Substitutions in a minibinder against a bacterial IS3/IS911 family transposase

The target was a bacterial transposase IS3/IS911 family protein, or possibly one domain of it: MSKKRTKYTSTFKTKLVLELLQNKSTLVQIASKHNILSQNLQNWKKTFLANAEIAMEPPRQLKNTKKSLLNHKSKMNA

The starting design was a minibinder of 81 residues: SAPMLALLFYLMGKVYNSIRARKAAAKVAGKEERRKIQKEMRKAKSLLSIMLALAKEEPVPMSEEQKRFVKKVEKLLGEPN

Computed backbone of the complex, before any changes:
């Protein structure tokens, strides 16, 4: 039996993932409470963590760019 | 809930600072590097916007410090990449 298609907003998915990360309920408990497939919540968690890692890490290009900028400044007339 | 609001502001702070760093890197990056940084920045801004919306939905009132930070976030989200 296929489930009726339900569109989940990004804020709803993120809210559930944050609830999961607080470790007060298990993945199965949260999924059951909201009538969501456990696999969907697992995928949302995976996507959130991957995006959060990218969003929170300083870019490697910033480190290289800052080094190149500092070299440029040292070559300028003082 | 109060713990959820605290978590949201903690995460928003980290993402906010990361976006600021990416904007600075993009200004001095080459064409291909700038495009990659801007793609990452769009994702980070989307996440920041989502977390701000969730923070505004929490029934717990924001502190004055949190309200000041929200204004910073809203300003950042309105800036071009």
């Amino acid at each position: 039996m296929s489930k009726k298609r339900t569109k989940y907003t990004s804020t709803f998915k993120t809210k559930l993932v944050l609830e999961l990360l607080q470790n007060k309920s298990t993945l199965v408990q949260i999924a059951s409470k909201h009538n969501i497939l456990s696999q969907n919540l697992q995928n949302w968690k995976k996507t959130f963590l991957a995006n959060a890692e990218i969003a929170m890490e300083p870019p490697r290009q910033l480190k290289n760019t800052k080094k190149s900028l500092l070299n440029h400044k040292s070559k300028m007339n003082a | 809930s109060a713990p959820m609001l605290a978590l949201l502001f903690y995460l928003m702070g980290k993402v906010y600072n990361s976006i600021r760093a990416r904007k600075a890197a993009a200004k001095v990056a080459g064409k291909e590097e700038r495009r990659k940084i801007q793609k990452e920045m769009r994702k980070a801004k989307s996440l920041l916007s989502i977390m701000l919306a969730l923070a505004k939905e929490e029934p717990v009132p924001m502190s004055e410090e949190q309200k000041r930070f929200v204004k910073k976030v809203e300003k950042l989200l309105g800036e071009p990449n």

The site spanned two neighbouring patches of the target. On one, binder M4, L7, L8, I50 and L54 lay against the helical stretch from target S10 to Q22. On the other, binder L11, K14, V15, E40, A44 and L47 covered target F48, I54, A55 and M56, while binder S18 and R22 made hydrogen bonds to the nearby backbone. All structures here were computed, and every effect on binding is a prediction rather than a measurement.

1. Once A44L was introduced, the predicted interaction with the target weakened. Alanine 44, in the binder's second helix, had rested against target A55, and with leucine the complex could not be modelled reliably. The gap probably had room for a methyl group and little more.

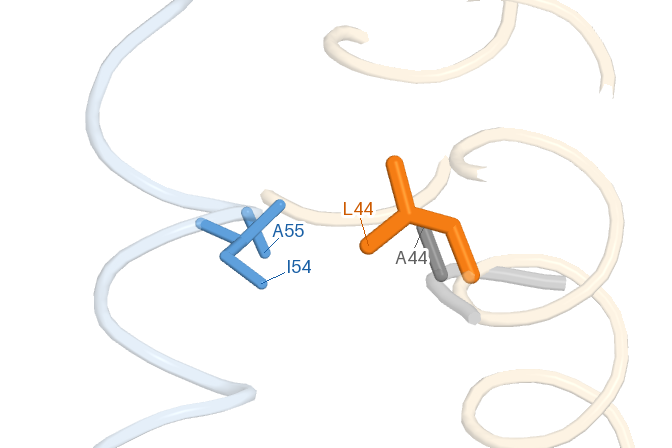
A44L beside target I54 and A55, with the old side chain gray, the new one orange and target residues blue. In every panel, a dashed line is a polar contact in that particular model; only those that persist from model to model count as bonds in the text.

2. The mutant carrying S18W and A25V was predicted to underperform the running best, still the starting design. In helix 1, S18 had hydrogen-bonded to the backbone of target A55 and touched M56, whereas A25 only grazed target P59. No dependable binding mode emerged. Tryptophan so near the target backbone was the likelier culprit, though neither substitution was tested alone.

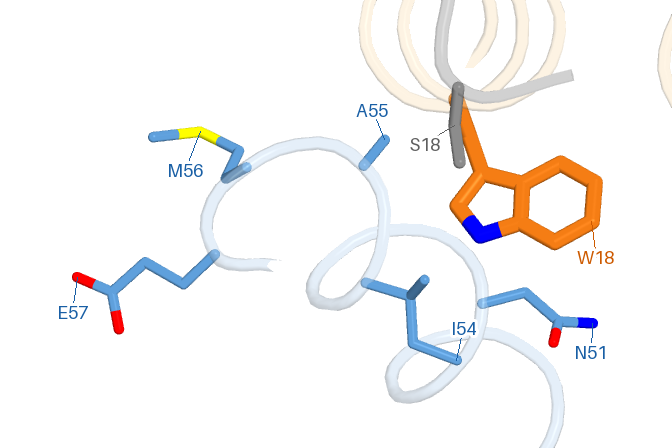
S18W with target N51, I54, A55, M56 and E57.

3. With L7V and L54Y, predicted binding went down. Binder L7 had leaned on target L18, and binder L54 on target T11, T14 and K15. The mutant's placement was uncertain. Valine may have fallen short of its partner, or the tyrosine ring may have crowded the target helix.

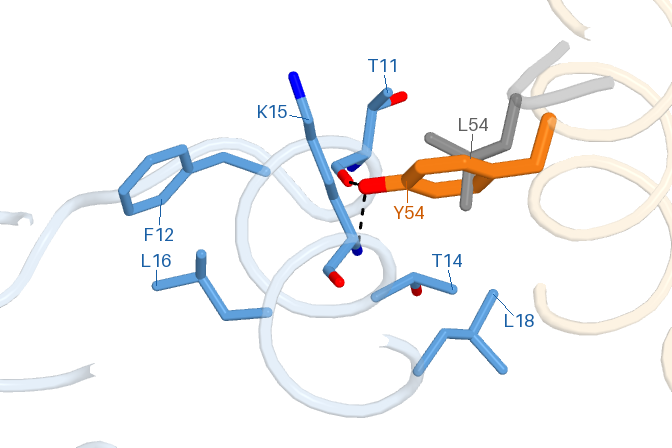
L54Y with target T11, F12, T14, K15, L16 and L18.

4. Once S18T and M51L were in place, the modelled interaction strengthened greatly, and this mutant became the running best. T18 kept the hydrogen bond to the backbone of target A55, added one to that of M56, and sat against both residues. Binder L51 brushed target T14 and L18, where methionine had made no lasting contact. Elsewhere, binder L7 reached target H72 and M76, and binder Y10 also met H72. Threonine's extra methyl and leucine's more compact shape could each have tightened the fit, so the credit could not be divided.

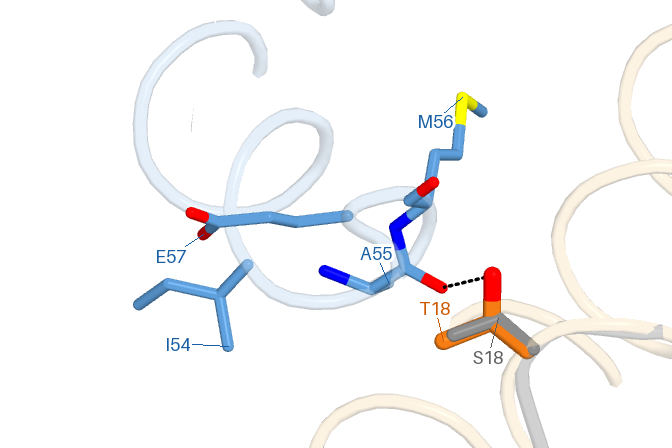
S18T with target I54, A55, M56 and E57, the old binder laid onto the new pose.

5. The E40D mutant outperformed the running best in the prediction and was carried forward. Both side chains, in helix 2, lay against target I54. Aspartate keeps the charge with one methylene fewer and may have been easier to accommodate, but the unchanged contact did not explain the gain.

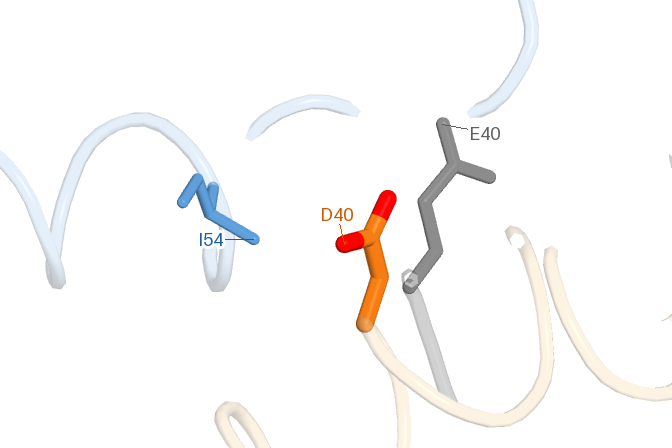
E40D beside target I54.

6. What happened to predicted binding with R22E and A44L was that it fell sharply. Binder R22 had hydrogen-bonded to the backbone of target I54 and E57 and lain against P59, and glutamate cannot donate such bonds. No convincing complex was obtained. Since A44L, facing target A55, had already hurt on its own, the cost of R22E remained unknown.

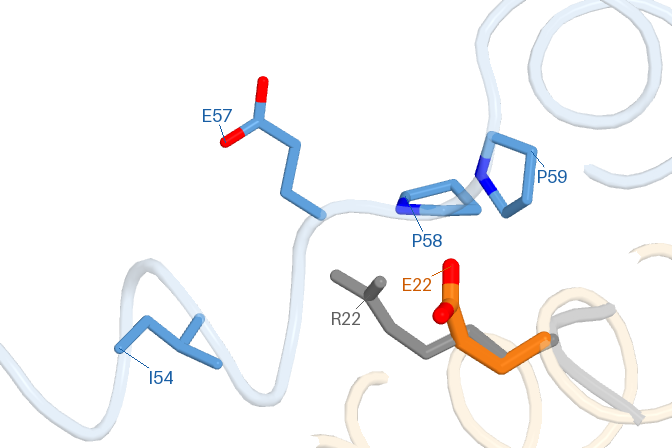
R22E with target I54, E57, P58 and P59, the mutant laid onto the earlier design's pose.

7. After V15T and S46A, the predicted interaction persisted much as before, and neither was kept. Binder V15 had fitted against target A55 and M56, which the more polar threonine only skimmed, and binder T18 lost its hydrogen bond to target A55. Binder position 46 had no regular partner either way. The slight loosening was apparently tolerated.

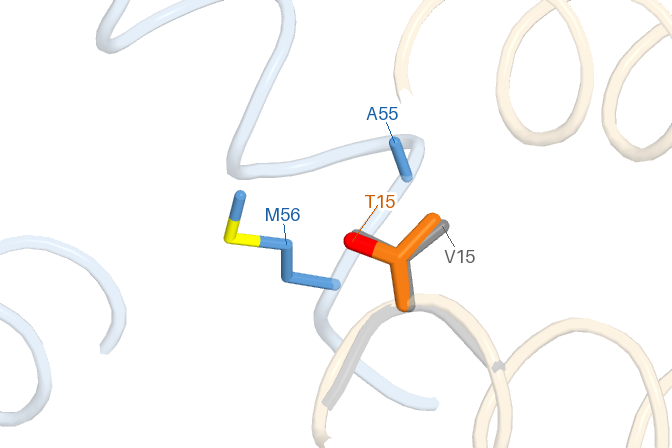
V15T with target A55 and M56, the old binder laid onto the new pose.

8. The pair T18F and L51H was predicted to fall far below the running best. Phenylalanine removed the hydroxyl and added a ring where T18 had bonded to the backbone of target A55 and M56. Histidine put a polar group where leucine had lightly touched target T14 and L18. Either could explain why the binder found no well-defined position.

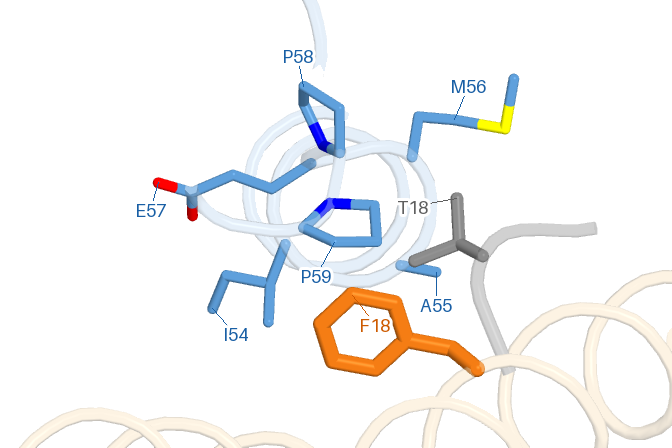
T18F with target I54, A55, M56, E57, P58 and P59.

9. With A21V and L47V, computed binding dropped steeply. Binder position 21 stayed against target P59. Binder L47 had made glancing contact with target F48, A52, A55 and M56, whereas valine settled on A55. Binder M4 gained target Q22, but binder L11 lost target L18. Leucine's reach may have mattered more than its light contacts implied, and both new valines are also poorer helix formers.

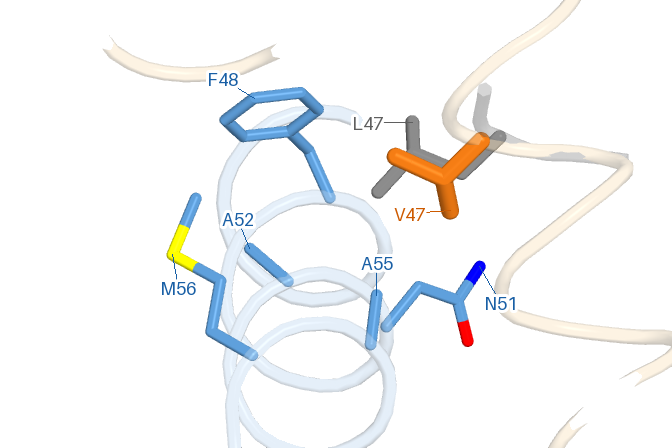
L47V with target F48, N51, A52, A55 and M56.

10. Once L11I was introduced, the predicted interaction weakened greatly. From helix 1, L11 had bridged target L18 and M56, one in each patch. Isoleucine scarcely reached either, although binder L47 gained contact with target A52. As the two side chains are isomers, the loss pointed to shape: branching next to the backbone probably drew bulk away from the target.

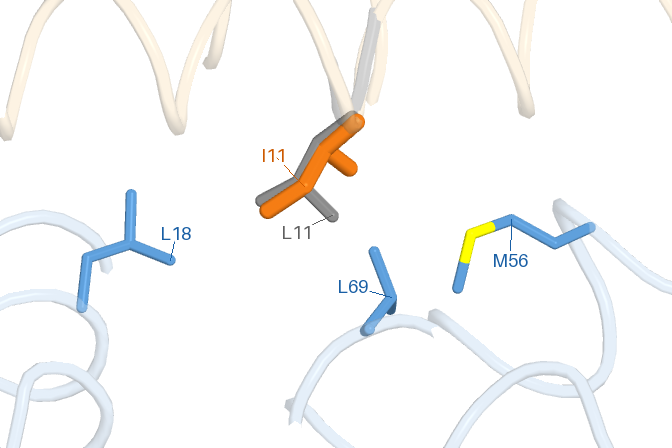
L11I with target L18, M56 and L69, the old binder laid onto the new pose.

11. The L54M mutant underperformed the running best by a wide predicted margin. Leucine, in helix 2, had nestled against target T11, T14 and K15, and with methionine the docking was unreliable. Hydrophobicity alone seemed insufficient here. Together with the earlier tyrosine mutant, this suggested a preference for leucine's compact, forked tip.

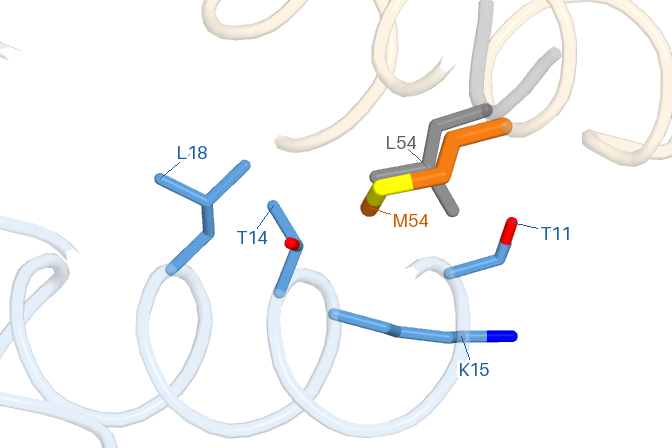
L54M with target T11, T14, K15 and L18.

12. What N17W and L47V did to predicted binding was lower it severely. Binder position 17 stayed off the target, while V47 lay against target N51 and A55 in place of leucine's broader, lighter contacts. Binder L11 again lost target L18, and binder T18 lost its bond to target A55. Two similar losses cast suspicion on L47V, although it never appeared alone.

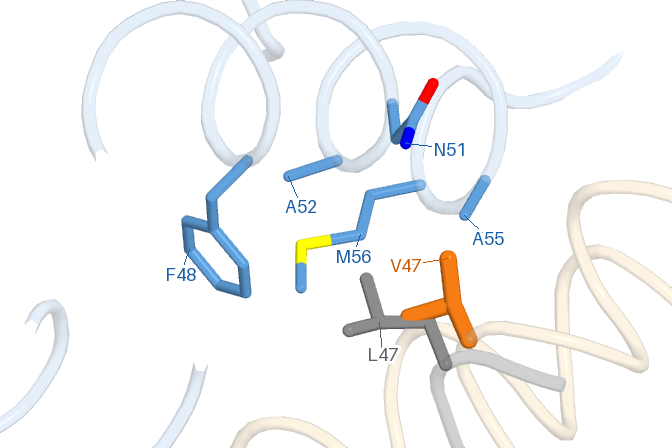
L47V among target F48, N51, A52, A55 and M56.

13. Once T18F and A44L were combined, the modelled interaction became far weaker. Binder T18 and A44 had both touched target A55, from different helices, and T18 had also bonded to the target backbone. Enlarging both presumably prevented that close approach, though there was no trustworthy arrangement to inspect.

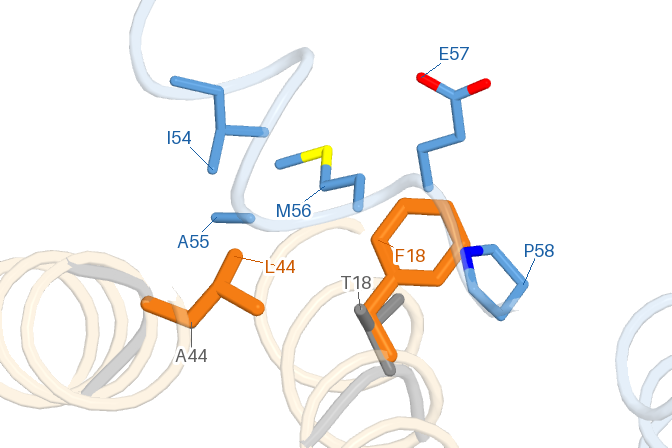
T18F and A44L with target I54, A55, M56, E57 and P58, the mutant laid onto the earlier design's pose.

14. The T18M and A44I mutant was predicted to trail the running best badly. Methionine lacked threonine's hydroxyl for the backbone of target A55 and M56, and isoleucine added branched bulk where alanine had met A55. The binding geometry was again unresolved, consistent with a shortage of space around that target residue.

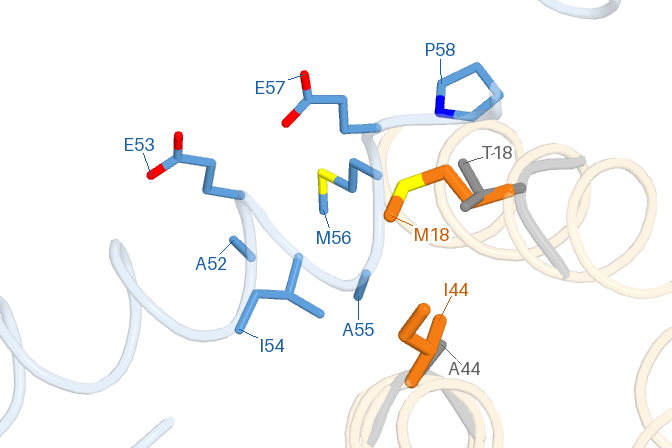
T18M and A44I with target A52, E53, I54, A55, M56, E57 and P58, the mutant laid onto the earlier design's pose.

15. With M4R and E65G, expected binding went far down. Binder M4 had covered target L18 and E19, while E65, in helix 3, had no stable target contact. Arginine could in principle pair with target E19, but no credible complex resulted. Lost hydrophobic cover or a helix loosened by glycine could have been responsible.

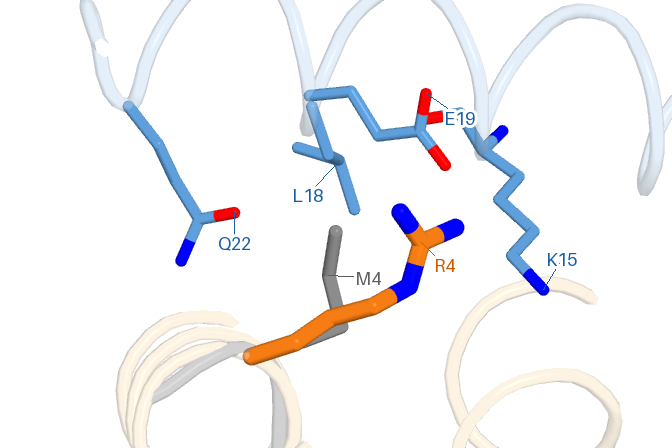
M4R with target K15, L18, E19 and Q22, the mutant laid onto the earlier design's pose.

16. Once T18M was introduced alone, the predicted interaction weakened drastically. Threonine had both packed against and hydrogen-bonded to target A55 and M56, and the methionine mutant could not be placed with any certainty. This isolated binder position 18, where even a flexible side chain was probably too long, too apolar, or both.

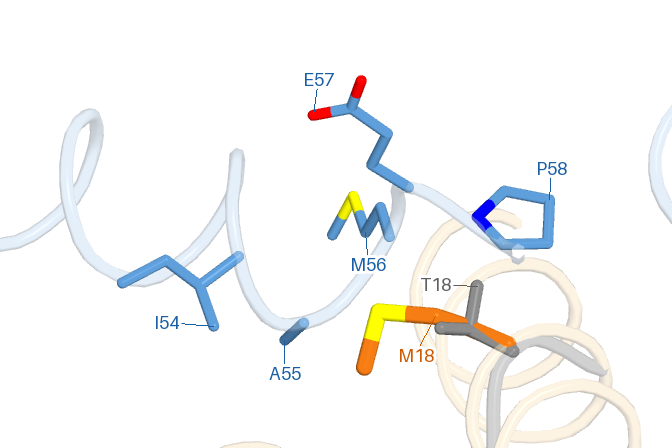
T18M with target I54, A55, M56, E57 and P58, the mutant laid onto the earlier design's pose.

17. The pair L7N and T18R stood far behind the running best in predicted binding. Asparagine put a polar amide where leucine had lain against target L18 and Q22. Arginine can donate hydrogen bonds, but was probably too long for threonine's place beside target A55 and M56. The model was too uncertain to distinguish these explanations.

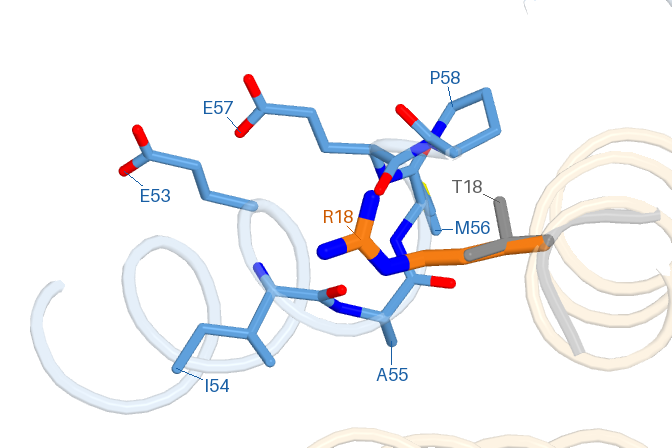
T18R with target E53, I54, A55, M56, E57 and P58, the mutant laid onto the earlier design's pose.

18. With T18S and R20K, predicted binding stayed about where it was, and the running best was retained. Serine bonded to the backbone of target A55 and E57 and still touched M56, while binder position 20 remained without a steady partner. Binder A25 gained target L62, and binder L47 gained target A52. Either small hydroxyl residue thus seemed acceptable, hinting that M51L had contributed to the gain in mutant 4.

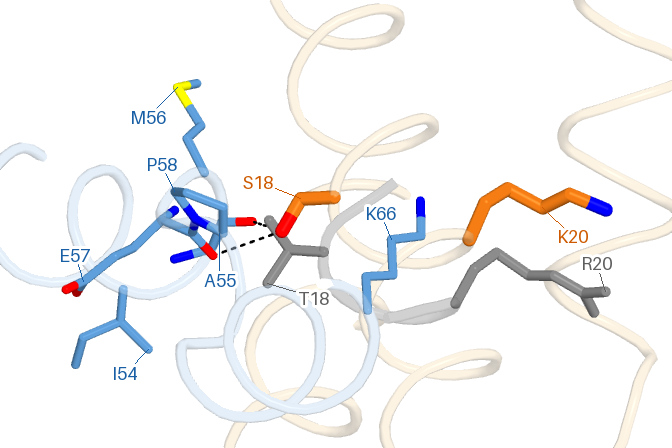
T18S and R20K with target I54, A55, M56, E57, P58 and K66.

19. Once V15I and K43I were introduced, the predicted interaction strengthened, and both were kept. Binder I15 held target A55 and M56 with one more carbon than valine. Binder I43 kept lysine's contact with target I54 and added N51, and binder L47 settled onto target F48 and A52. Binder L11 lost target L18 and binder T18 its bond to target A55, so neither contact appeared indispensable. Fuller hydrophobic packing plausibly outweighed those losses, though the two substitutions were not separated.

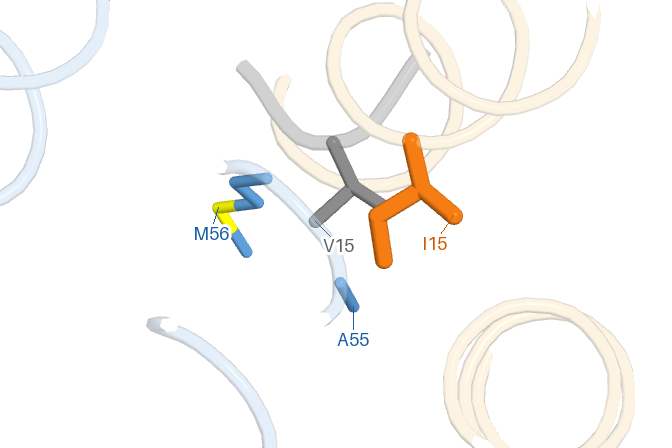
V15I with target A55 and M56.

The best design overall was mutant 19, carrying V15I, S18T, E40D, K43I and M51L: SAPMLALLFYLMGKIYNTIRARKAAAKVAGKEERRKIQKDMRIAKSLLSILLALAKEEPVPMSEEQKRFVKKVEKLLGEPN

It was predicted to bind far better than the start, and its interface was modelled with confidence.

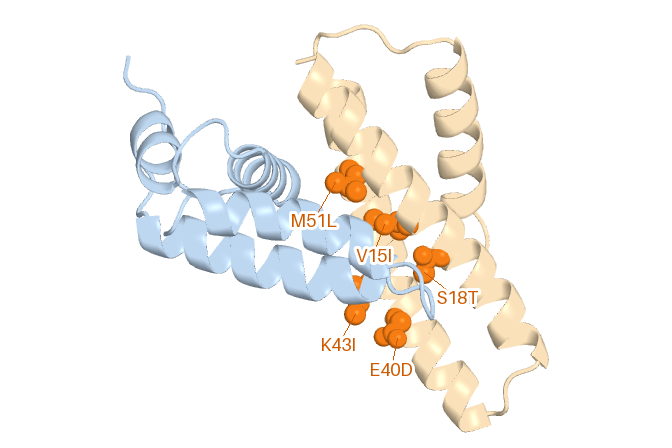
The whole final complex, with the target pale blue, the binder pale orange and side chains that differ from the start as orange spheres.

The predictions favored a largely hydrophobic face built from two binder helices. Along the target helix from S10 to Q22, the contacts came from binder M4, L7, I50 and L54, with a salt bridge from binder E58 to target K15. Across target F48 to M56, they came from binder L11, K14, I15, I43 and L47. Beside target I54, aspartate was preferred to glutamate at binder position 40, and binder R22 supplied a hydrogen bond to the backbone. Isoleucines at binder positions 15 and 43 were favored as a pair, as was L51 together with T18.

Closest to target A55, the models favored small residues: threonine or serine at binder position 18 and alanine at 44. They argued against bulk at either position, and against even conservative replacements of the binder's leucines, such as L11I and L54M. Less directly, through paired substitutions, they also disfavored shortening binder L7 or L47, putting polar side chains at binder positions 4, 7 or 51, and reversing the charge of R22.